# Reading a Nanobody Interface: Replacements against the Exonuclease VII Small Subunit

## The starting design and how it sits

The target is the small subunit of exodeoxyribonuclease 7 from Alphaproteobacteria, possibly one domain of it. With its large subunit partner, it forms an enzyme that degrades single-stranded DNA. The binder is a nanobody, a single antibody domain that makes contact mainly through three loops, CDR1 to CDR3.

Target: MTDLGTIEEMSFEQAMAELEKTVNRLESGDTPLDESIRLFEYGSRLKKRCEFTLKAAQEKIEKITLDANGVPEGVEEAPF

Starting binder: EVQLVESGGGLVQAGGSLRLSCVASGITLSTDYVAWYRQPPGNERDWVATIIDKTPLDADSVKGRFTVSRDNAKNTLYLQMNSLEPEDTATYYCWDDEGQIWGQGTLVTVSS

Residues are numbered sequentially along each chain shown, not by an antibody scheme. Structures and binding outcomes here are all computed; none is a laboratory measurement.

The starting binder lies across target helices rich in charged residues. In CDR1, its Asp32 forms a salt bridge with target Lys21, and its Tyr33 hydrogen-bonds to target Arg25 and Glu35. In CDR2, binder Thr50 hydrogen-bonds to target Glu35, while binder Thr55 and Leu57 pack on target Tyr42. Binder Asp58 and Asp60 pair with target Arg38, and Asp97 in CDR3 pairs with target Arg25. Binder Asp53 lies near target Glu18, a residue of the same charge.

Each round tests replacements on the best design so far.

## Tyr33Met/Trp95Tyr

Does Tyr33Met/Trp95Tyr tend to improve or spoil binding to the target?

It is predicted to spoil it badly, so the starting design stays. Binder Tyr33 bonds to target Arg25 and Glu35, whereas Trp95 in CDR3 only grazes Arg25. The model finds no dependable placement for the variant. Methionine cannot replace tyrosine's polar contacts, which may contribute, but the two replacements are not separated.

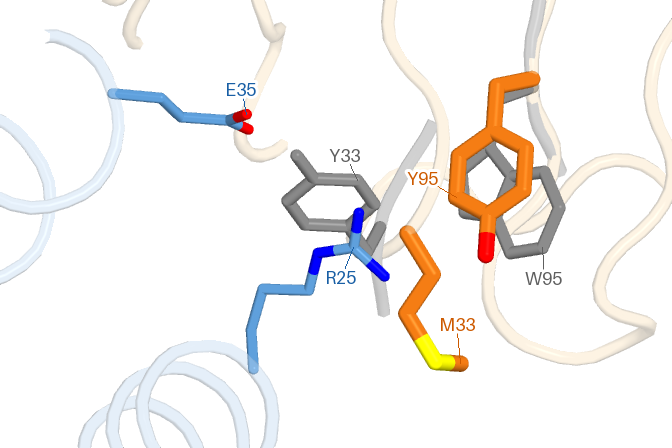
Tyr33Met/Trp95Tyr laid onto the earlier pose, with the old side chains gray, the new ones orange, and target Arg25 and Glu35 blue. These views use one predicted model apiece and draw its polar contacts as dashes; only those that persist from model to model count as bonds in the text.

## Asp32Thr/Tyr33Ala

Following Asp32Thr/Tyr33Ala, how does the binder compare with the best design so far?

It is predicted to bind far worse, and the starting design remains in place. Binder Asp32 loses the negative charge that pairs with target Lys21, and Tyr33 loses the ring and hydroxyl that meet Arg25 and Glu35. Both losses plausibly hurt, though their shares are unknown and the new pose is too uncertain to read.

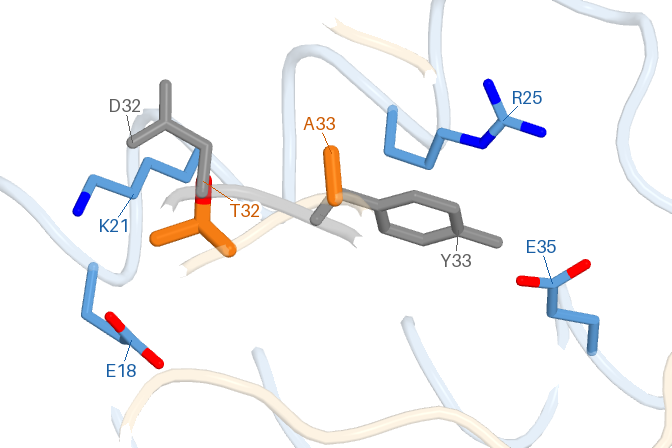
Asp32Thr/Tyr33Ala laid onto the earlier pose, near target Glu18, Lys21, Arg25 and Glu35.

## Asp32Ile

Could Asp32Ile on its own boost the binder's hold on the target?

No, it is predicted to weaken binding, and the replacement is dropped. Here the CDR1 position is tested alone. Binder Asp32 packs on target Lys21 and forms a salt bridge with it; isoleucine is greasy and uncharged, so it cannot keep that pairing. This probably explains at least part of the decline, although the variant's own contacts cannot be trusted.

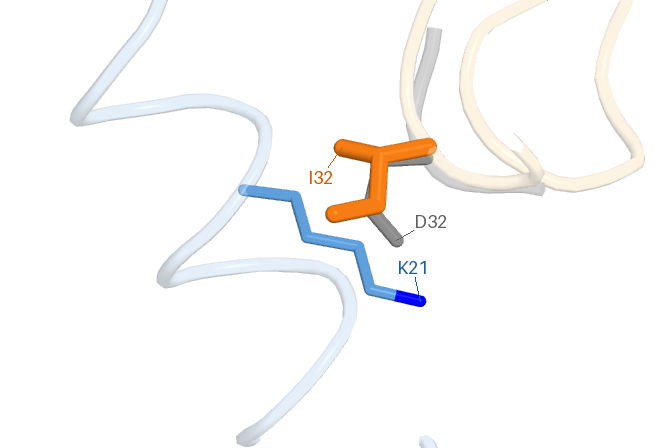
Asp32Ile beside target Lys21.

## Thr50His

Compared with the best design so far, does the Thr50His version improve binding to the target?

No, predicted binding declines sharply, and Thr50 is kept. This small CDR2 residue hydrogen-bonds to target Glu35. Histidine can also form hydrogen bonds, so lost polarity is a poor explanation; its larger size may be harder to fit. No reliable pose is available to settle the matter.

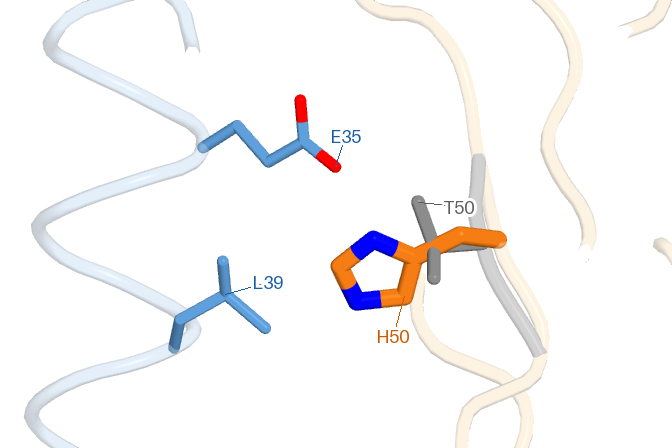
Thr50His laid onto the earlier pose, with target Glu35 and Leu39.

## Asp53Met

With Asp53Met in place, would the binder hold onto the target more firmly?

No, about as firmly as before, by the prediction, and the starting design stays. In CDR2, binder Asp53 sits near the like-charged target Glu18. Methionine removes that clash of charge and packs on Glu18, while binder Trp95 gains packing on Arg25. Yet Thr50 loses its bond to Glu35, Ile52 its packing on Leu39, and Leu57 its packing on Arg38. The gains and losses may roughly cancel.

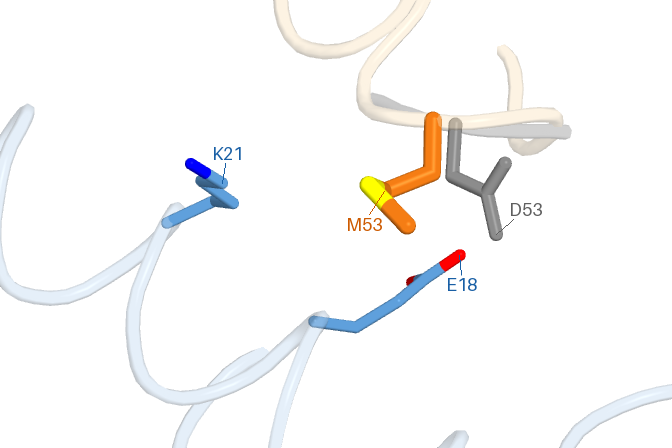
Asp53Met near target Glu18 and Lys21.

## Tyr33Gln/Asp97Glu

Does Tyr33Gln/Asp97Glu tend to improve or spoil binding to the target?

It is predicted to spoil it, so neither replacement is kept. Glutamine is polar but lacks the aromatic ring with which binder Tyr33 packs on target Arg25. Glutamate keeps the charge that Asp97 uses to pair with Arg25, on a longer side chain. Losing the ring may matter, but the pair cannot be untangled and the modelled pose is unreliable.

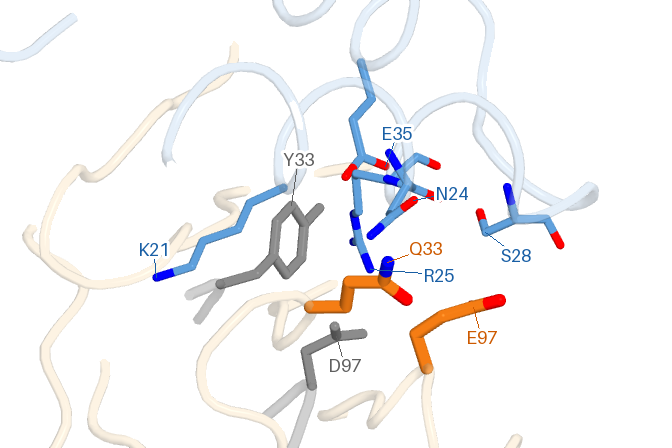
Tyr33Gln/Asp97Glu near target Lys21, Asn24, Arg25, Ser28 and Glu35.

## Tyr33Trp/Thr50Asp/Asp97Glu

Following Tyr33Trp/Thr50Asp/Asp97Glu, how does the binder compare with the best design so far?

It is predicted to bind far worse, and the starting design is retained. Tryptophan keeps an aromatic ring at binder position 33, so aromaticity alone does not rescue this combination. At position 50, aspartate places a negative charge where threonine meets the negative target Glu35, a likely source of repulsion. The third replacement lengthens the partner of target Arg25. No single change can be blamed.

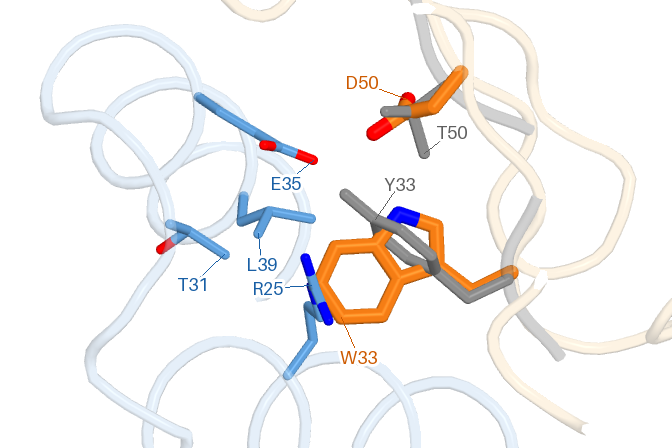
Tyr33Trp and Thr50Asp laid onto the earlier pose, with target Arg25, Thr31, Glu35 and Leu39.

## Asp53Gly

Could Asp53Gly boost the binder's hold on the target?

Yes, it is predicted to strengthen binding, and Gly53 is carried forward. The unfavorable charge near target Glu18 disappears, and glycine itself only brushes Glu18 and Lys21. Its neighbors do more: binder Ile52 packs on Lys21, the backbone of Lys54 hydrogen-bonds to Glu18, and Leu57 packs on Leu39. Because methionine also removes the charge without a predicted gain, glycine's small size probably matters too.

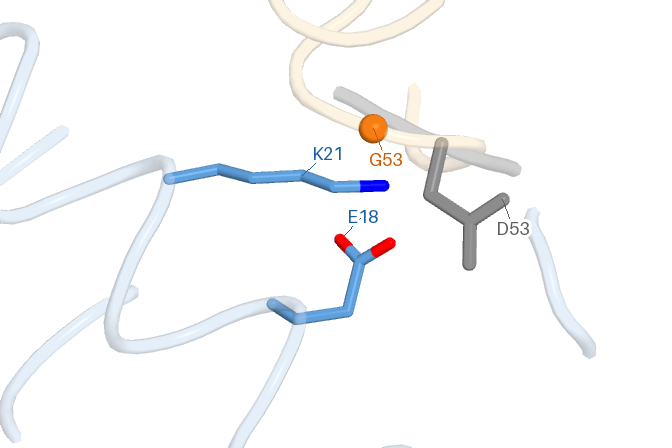
Asp53Gly near target Glu18 and Lys21.

## Thr31Asn/Asp58Gln/Gln100Lys

Compared with the best design so far, does the Thr31Asn/Asp58Gln/Gln100Lys version improve binding to the target?

Yes, predicted binding improves, and all three replacements are carried forward. The pose shifts. In CDR1, Thr31 barely meets target Lys21, whereas the side chain of Asn31 hydrogen-bonds to the backbone of target Thr2 and Leu4. Binder Lys54 also reaches target Gly5. In exchange, Asp32 loses Lys21, and position 58 gives up its salt bridge with Arg38. Position 100 has no steady contact before or after. Asparagine's polar side chain suits exposed backbone, but the gain belongs to the set.

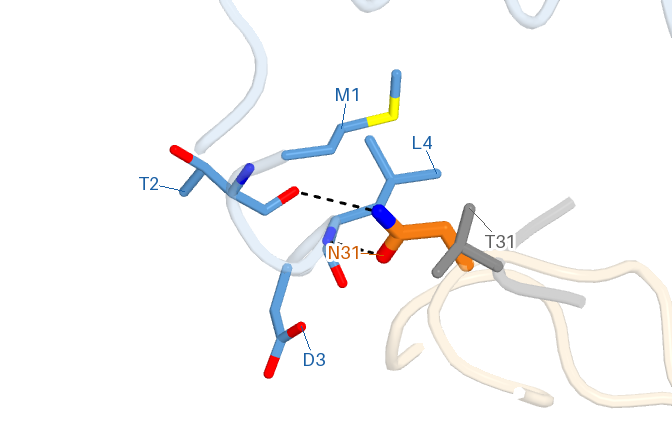
Thr31Asn in the new pose, with the old binder laid onto it and target Met1, Thr2, Asp3 and Leu4 shown.

## Tyr33Gly/Thr55Ala

With Tyr33Gly/Thr55Ala in place, would the binder hold onto the target more firmly?

No, far less firmly, by the prediction, and the best design so far is unchanged. In the shifted pose, binder Tyr33 packs on target Arg25 and Leu39 and bonds to Glu35, while Thr55 in CDR2 packs on Tyr42. Both replacements trim side chains that touch the target. Lost contact surface is a reasonable suspect, but the new arrangement is unclear and the shares are unknown.

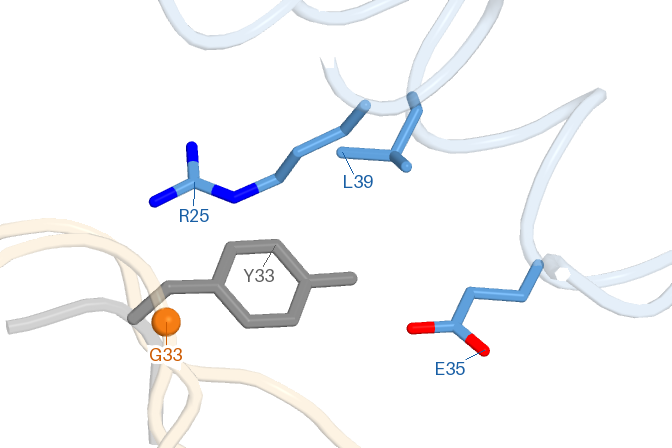
Tyr33Gly laid onto the earlier pose, with target Arg25, Glu35 and Leu39.

## Ala59Val

Does Ala59Val tend to improve or spoil binding to the target?

It seems to do neither, according to the prediction, and Ala59 stays. At the edge of CDR2, the larger valine packs on target Asp34, which alanine barely reaches. Binder Tyr37 gains a hydrogen bond to Arg25 and Trp47 packs on Pro32, but Lys54 loses Thr6 and Glu98 loses its salt bridge with Arg25. The extra bulk appears to buy contact in one place while other contacts are lost.

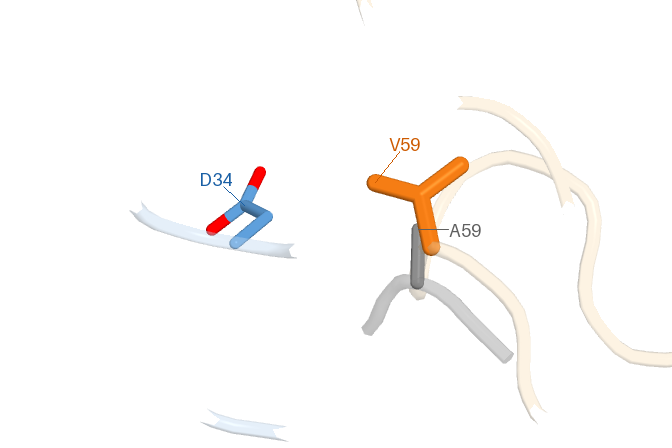
Ala59Val beside target Asp34.

## Thr50Val

Following Thr50Val, how does the binder compare with the best design so far?

It is predicted to bind far worse, so Thr50 stays again. Threonine and valine are similar in size, and both barely meet target Glu35, so the direct contacts do not explain the result. The pose does shift: binder Asp32 regains Lys21, but Lys54 loses Gly5 and Thr6. Valine's lack of a hydroxyl may matter, though this remains tentative.

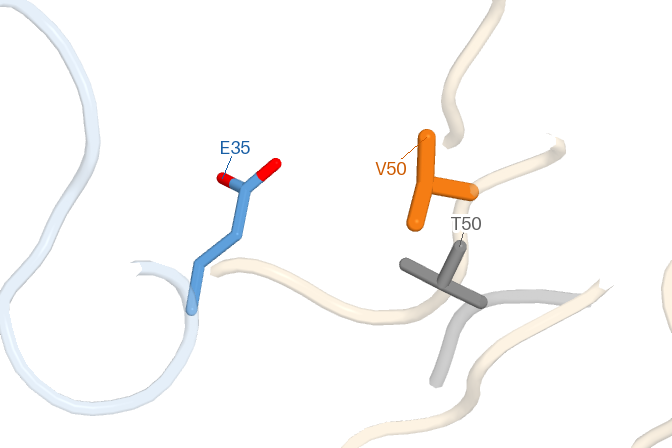
Thr50Val near target Glu35.

## Thr55Ser/Leu57Phe

Could Thr55Ser/Leu57Phe boost the binder's hold on the target?

No, it is predicted to weaken binding greatly, and both replacements are discarded. Yet Ser55 still packs on target Tyr42, and Phe57 still packs on Arg38 and Tyr42. The changes lie elsewhere: Lys54 loses its backbone bond to Gly5, Glu98 loses Arg25, and Asp32 pairs with Lys21 and Arg25 but comes near the like-charged Glu18. These mixed contacts do not fully account for so large a drop.

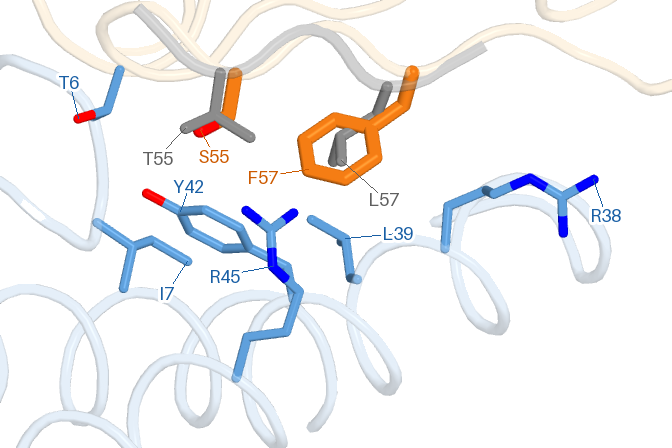
Thr55Ser/Leu57Phe near target Thr6, Ile7, Arg38, Leu39, Tyr42 and Arg45.

## Asn31Phe/Lys54Arg/Asp97Ser

Compared with the best design so far, does the Asn31Phe/Lys54Arg/Asp97Ser version improve binding to the target?

No, predicted binding declines sharply, and the previous design stands. Phe31 cannot make asparagine's side-chain bonds to the backbone of target Thr2 and Leu4. Arg54 loses Gly5 and Thr6, and Ser97 has no charge to pair with Arg25. The pose shifts as well. Each loss could contribute, but none is tested separately.

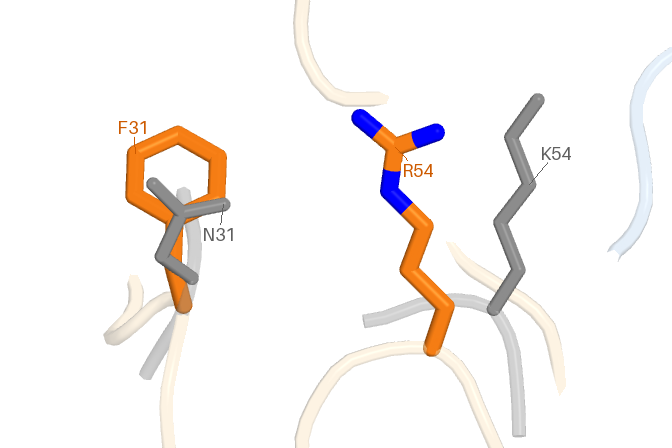
Asn31Phe and Lys54Arg in the new pose with the old binder laid onto it; no target residue is close enough to be drawn.

## Tyr33Gly/Ile52Leu/Leu57Arg

With Tyr33Gly/Ile52Leu/Leu57Arg in place, would the binder hold onto the target more firmly?

No, far less firmly, by the prediction, and nothing is carried forward. Glycine removes the side chain that meets target Arg25, Leu39 and Glu35. Ile52 packs on Tyr42, and Leu57 packs on Arg38 and Tyr42. An arginine at position 57 would bring positive charge toward Arg38, a plausible problem, but the pose is unreliable and the three effects are inseparable.

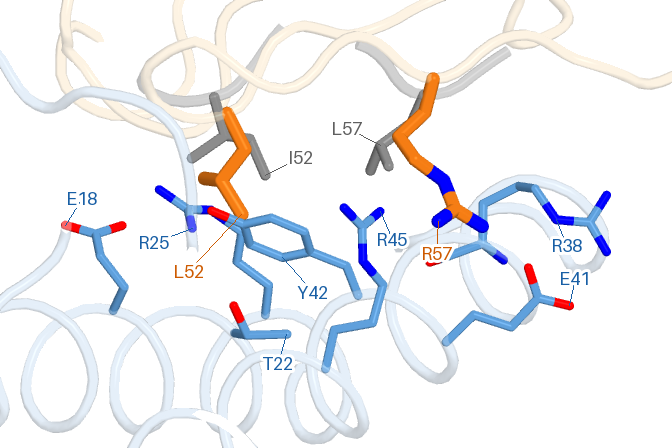
Ile52Leu/Leu57Arg laid onto the earlier pose, with target Glu18, Thr22, Arg25, Arg38, Glu41, Tyr42 and Arg45.

## Tyr33Arg/Glu98Asp

Does Tyr33Arg/Glu98Asp tend to improve or spoil binding to the target?

It is predicted to improve it, and both replacements are carried forward. Tyr33 gives up Arg25, Leu39 and Glu35. In its place, Arg33 forms a salt bridge with target Glu18, hydrogen-bonds to that residue's backbone and to Thr22, and packs on Lys21 and Thr22. In CDR3, the salt bridge from Glu98 to Arg25 gives way to one from Asp98 to Lys21. Opposite charges likely help at both positions, but the credit is shared.

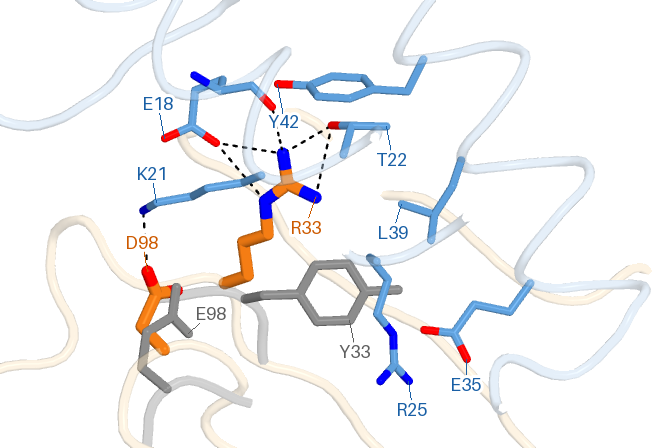
Tyr33Arg/Glu98Asp near target Glu18, Lys21, Thr22, Arg25, Glu35, Leu39 and Tyr42.

## The overall best design

The design from this last round is the overall best, predicted to bind far better than the start. It carries Thr31Asn, Tyr33Arg, Asp53Gly, Asp58Gln, Glu98Asp and Gln100Lys.

Final binder: EVQLVESGGGLVQAGGSLRLSCVASGITLSNDRVAWYRQPPGNERDWVATIIGKTPLQADSVKGRFTVSRDNAKNTLYLQMNSLEPEDTATYYCWDDDGKIWGQGTLVTVSS

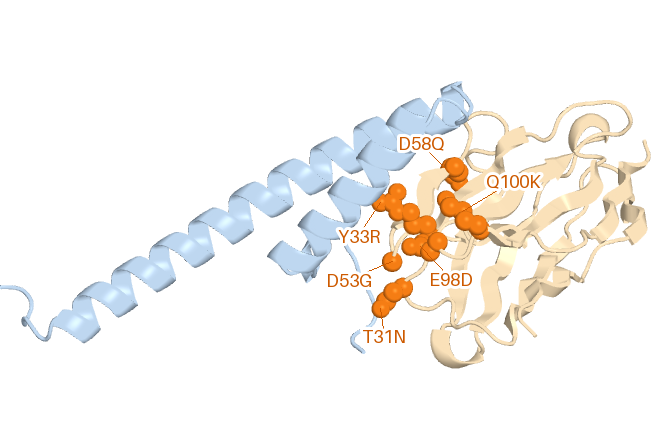
The whole final complex, with the target pale blue, the binder pale orange, and the side chains that differ from the start as orange spheres.

## What this target wants from a binder

The predictions favor matching charge along the target's helices. Binder Arg33 answers Glu18, Asp97 answers Arg25, Asp98 answers Lys21 and Asp60 answers Arg38. The evidence for Arg33 and Asp98 comes from a joint replacement, and position 97 is never tested alone.

They also favor a polar side chain at position 31 that can reach the backbone of the target's first residues, and Lys54 alongside Gly5 and Thr6, though both rest on combined replacements. Binder Ile52, Thr55 and Leu57 form a packing patch around Tyr42; every change tried there scores poorly in the predictions, but always in combination.

Position 53 favors glycine over aspartate, with methionine no better than aspartate. Threonine is the safest choice at 50, where histidine and valine each fail alone in the predictions. Asp32 matters in the starting pose, where isoleucine is unfavorable, but its contact with Lys21 is absent from the final one.

The predictions advise against negative charge near Glu18, and more tentatively against positive charge near Arg38. They also caution against judging a replacement only by its own contacts, since a shifted pose can change the rest of the interface.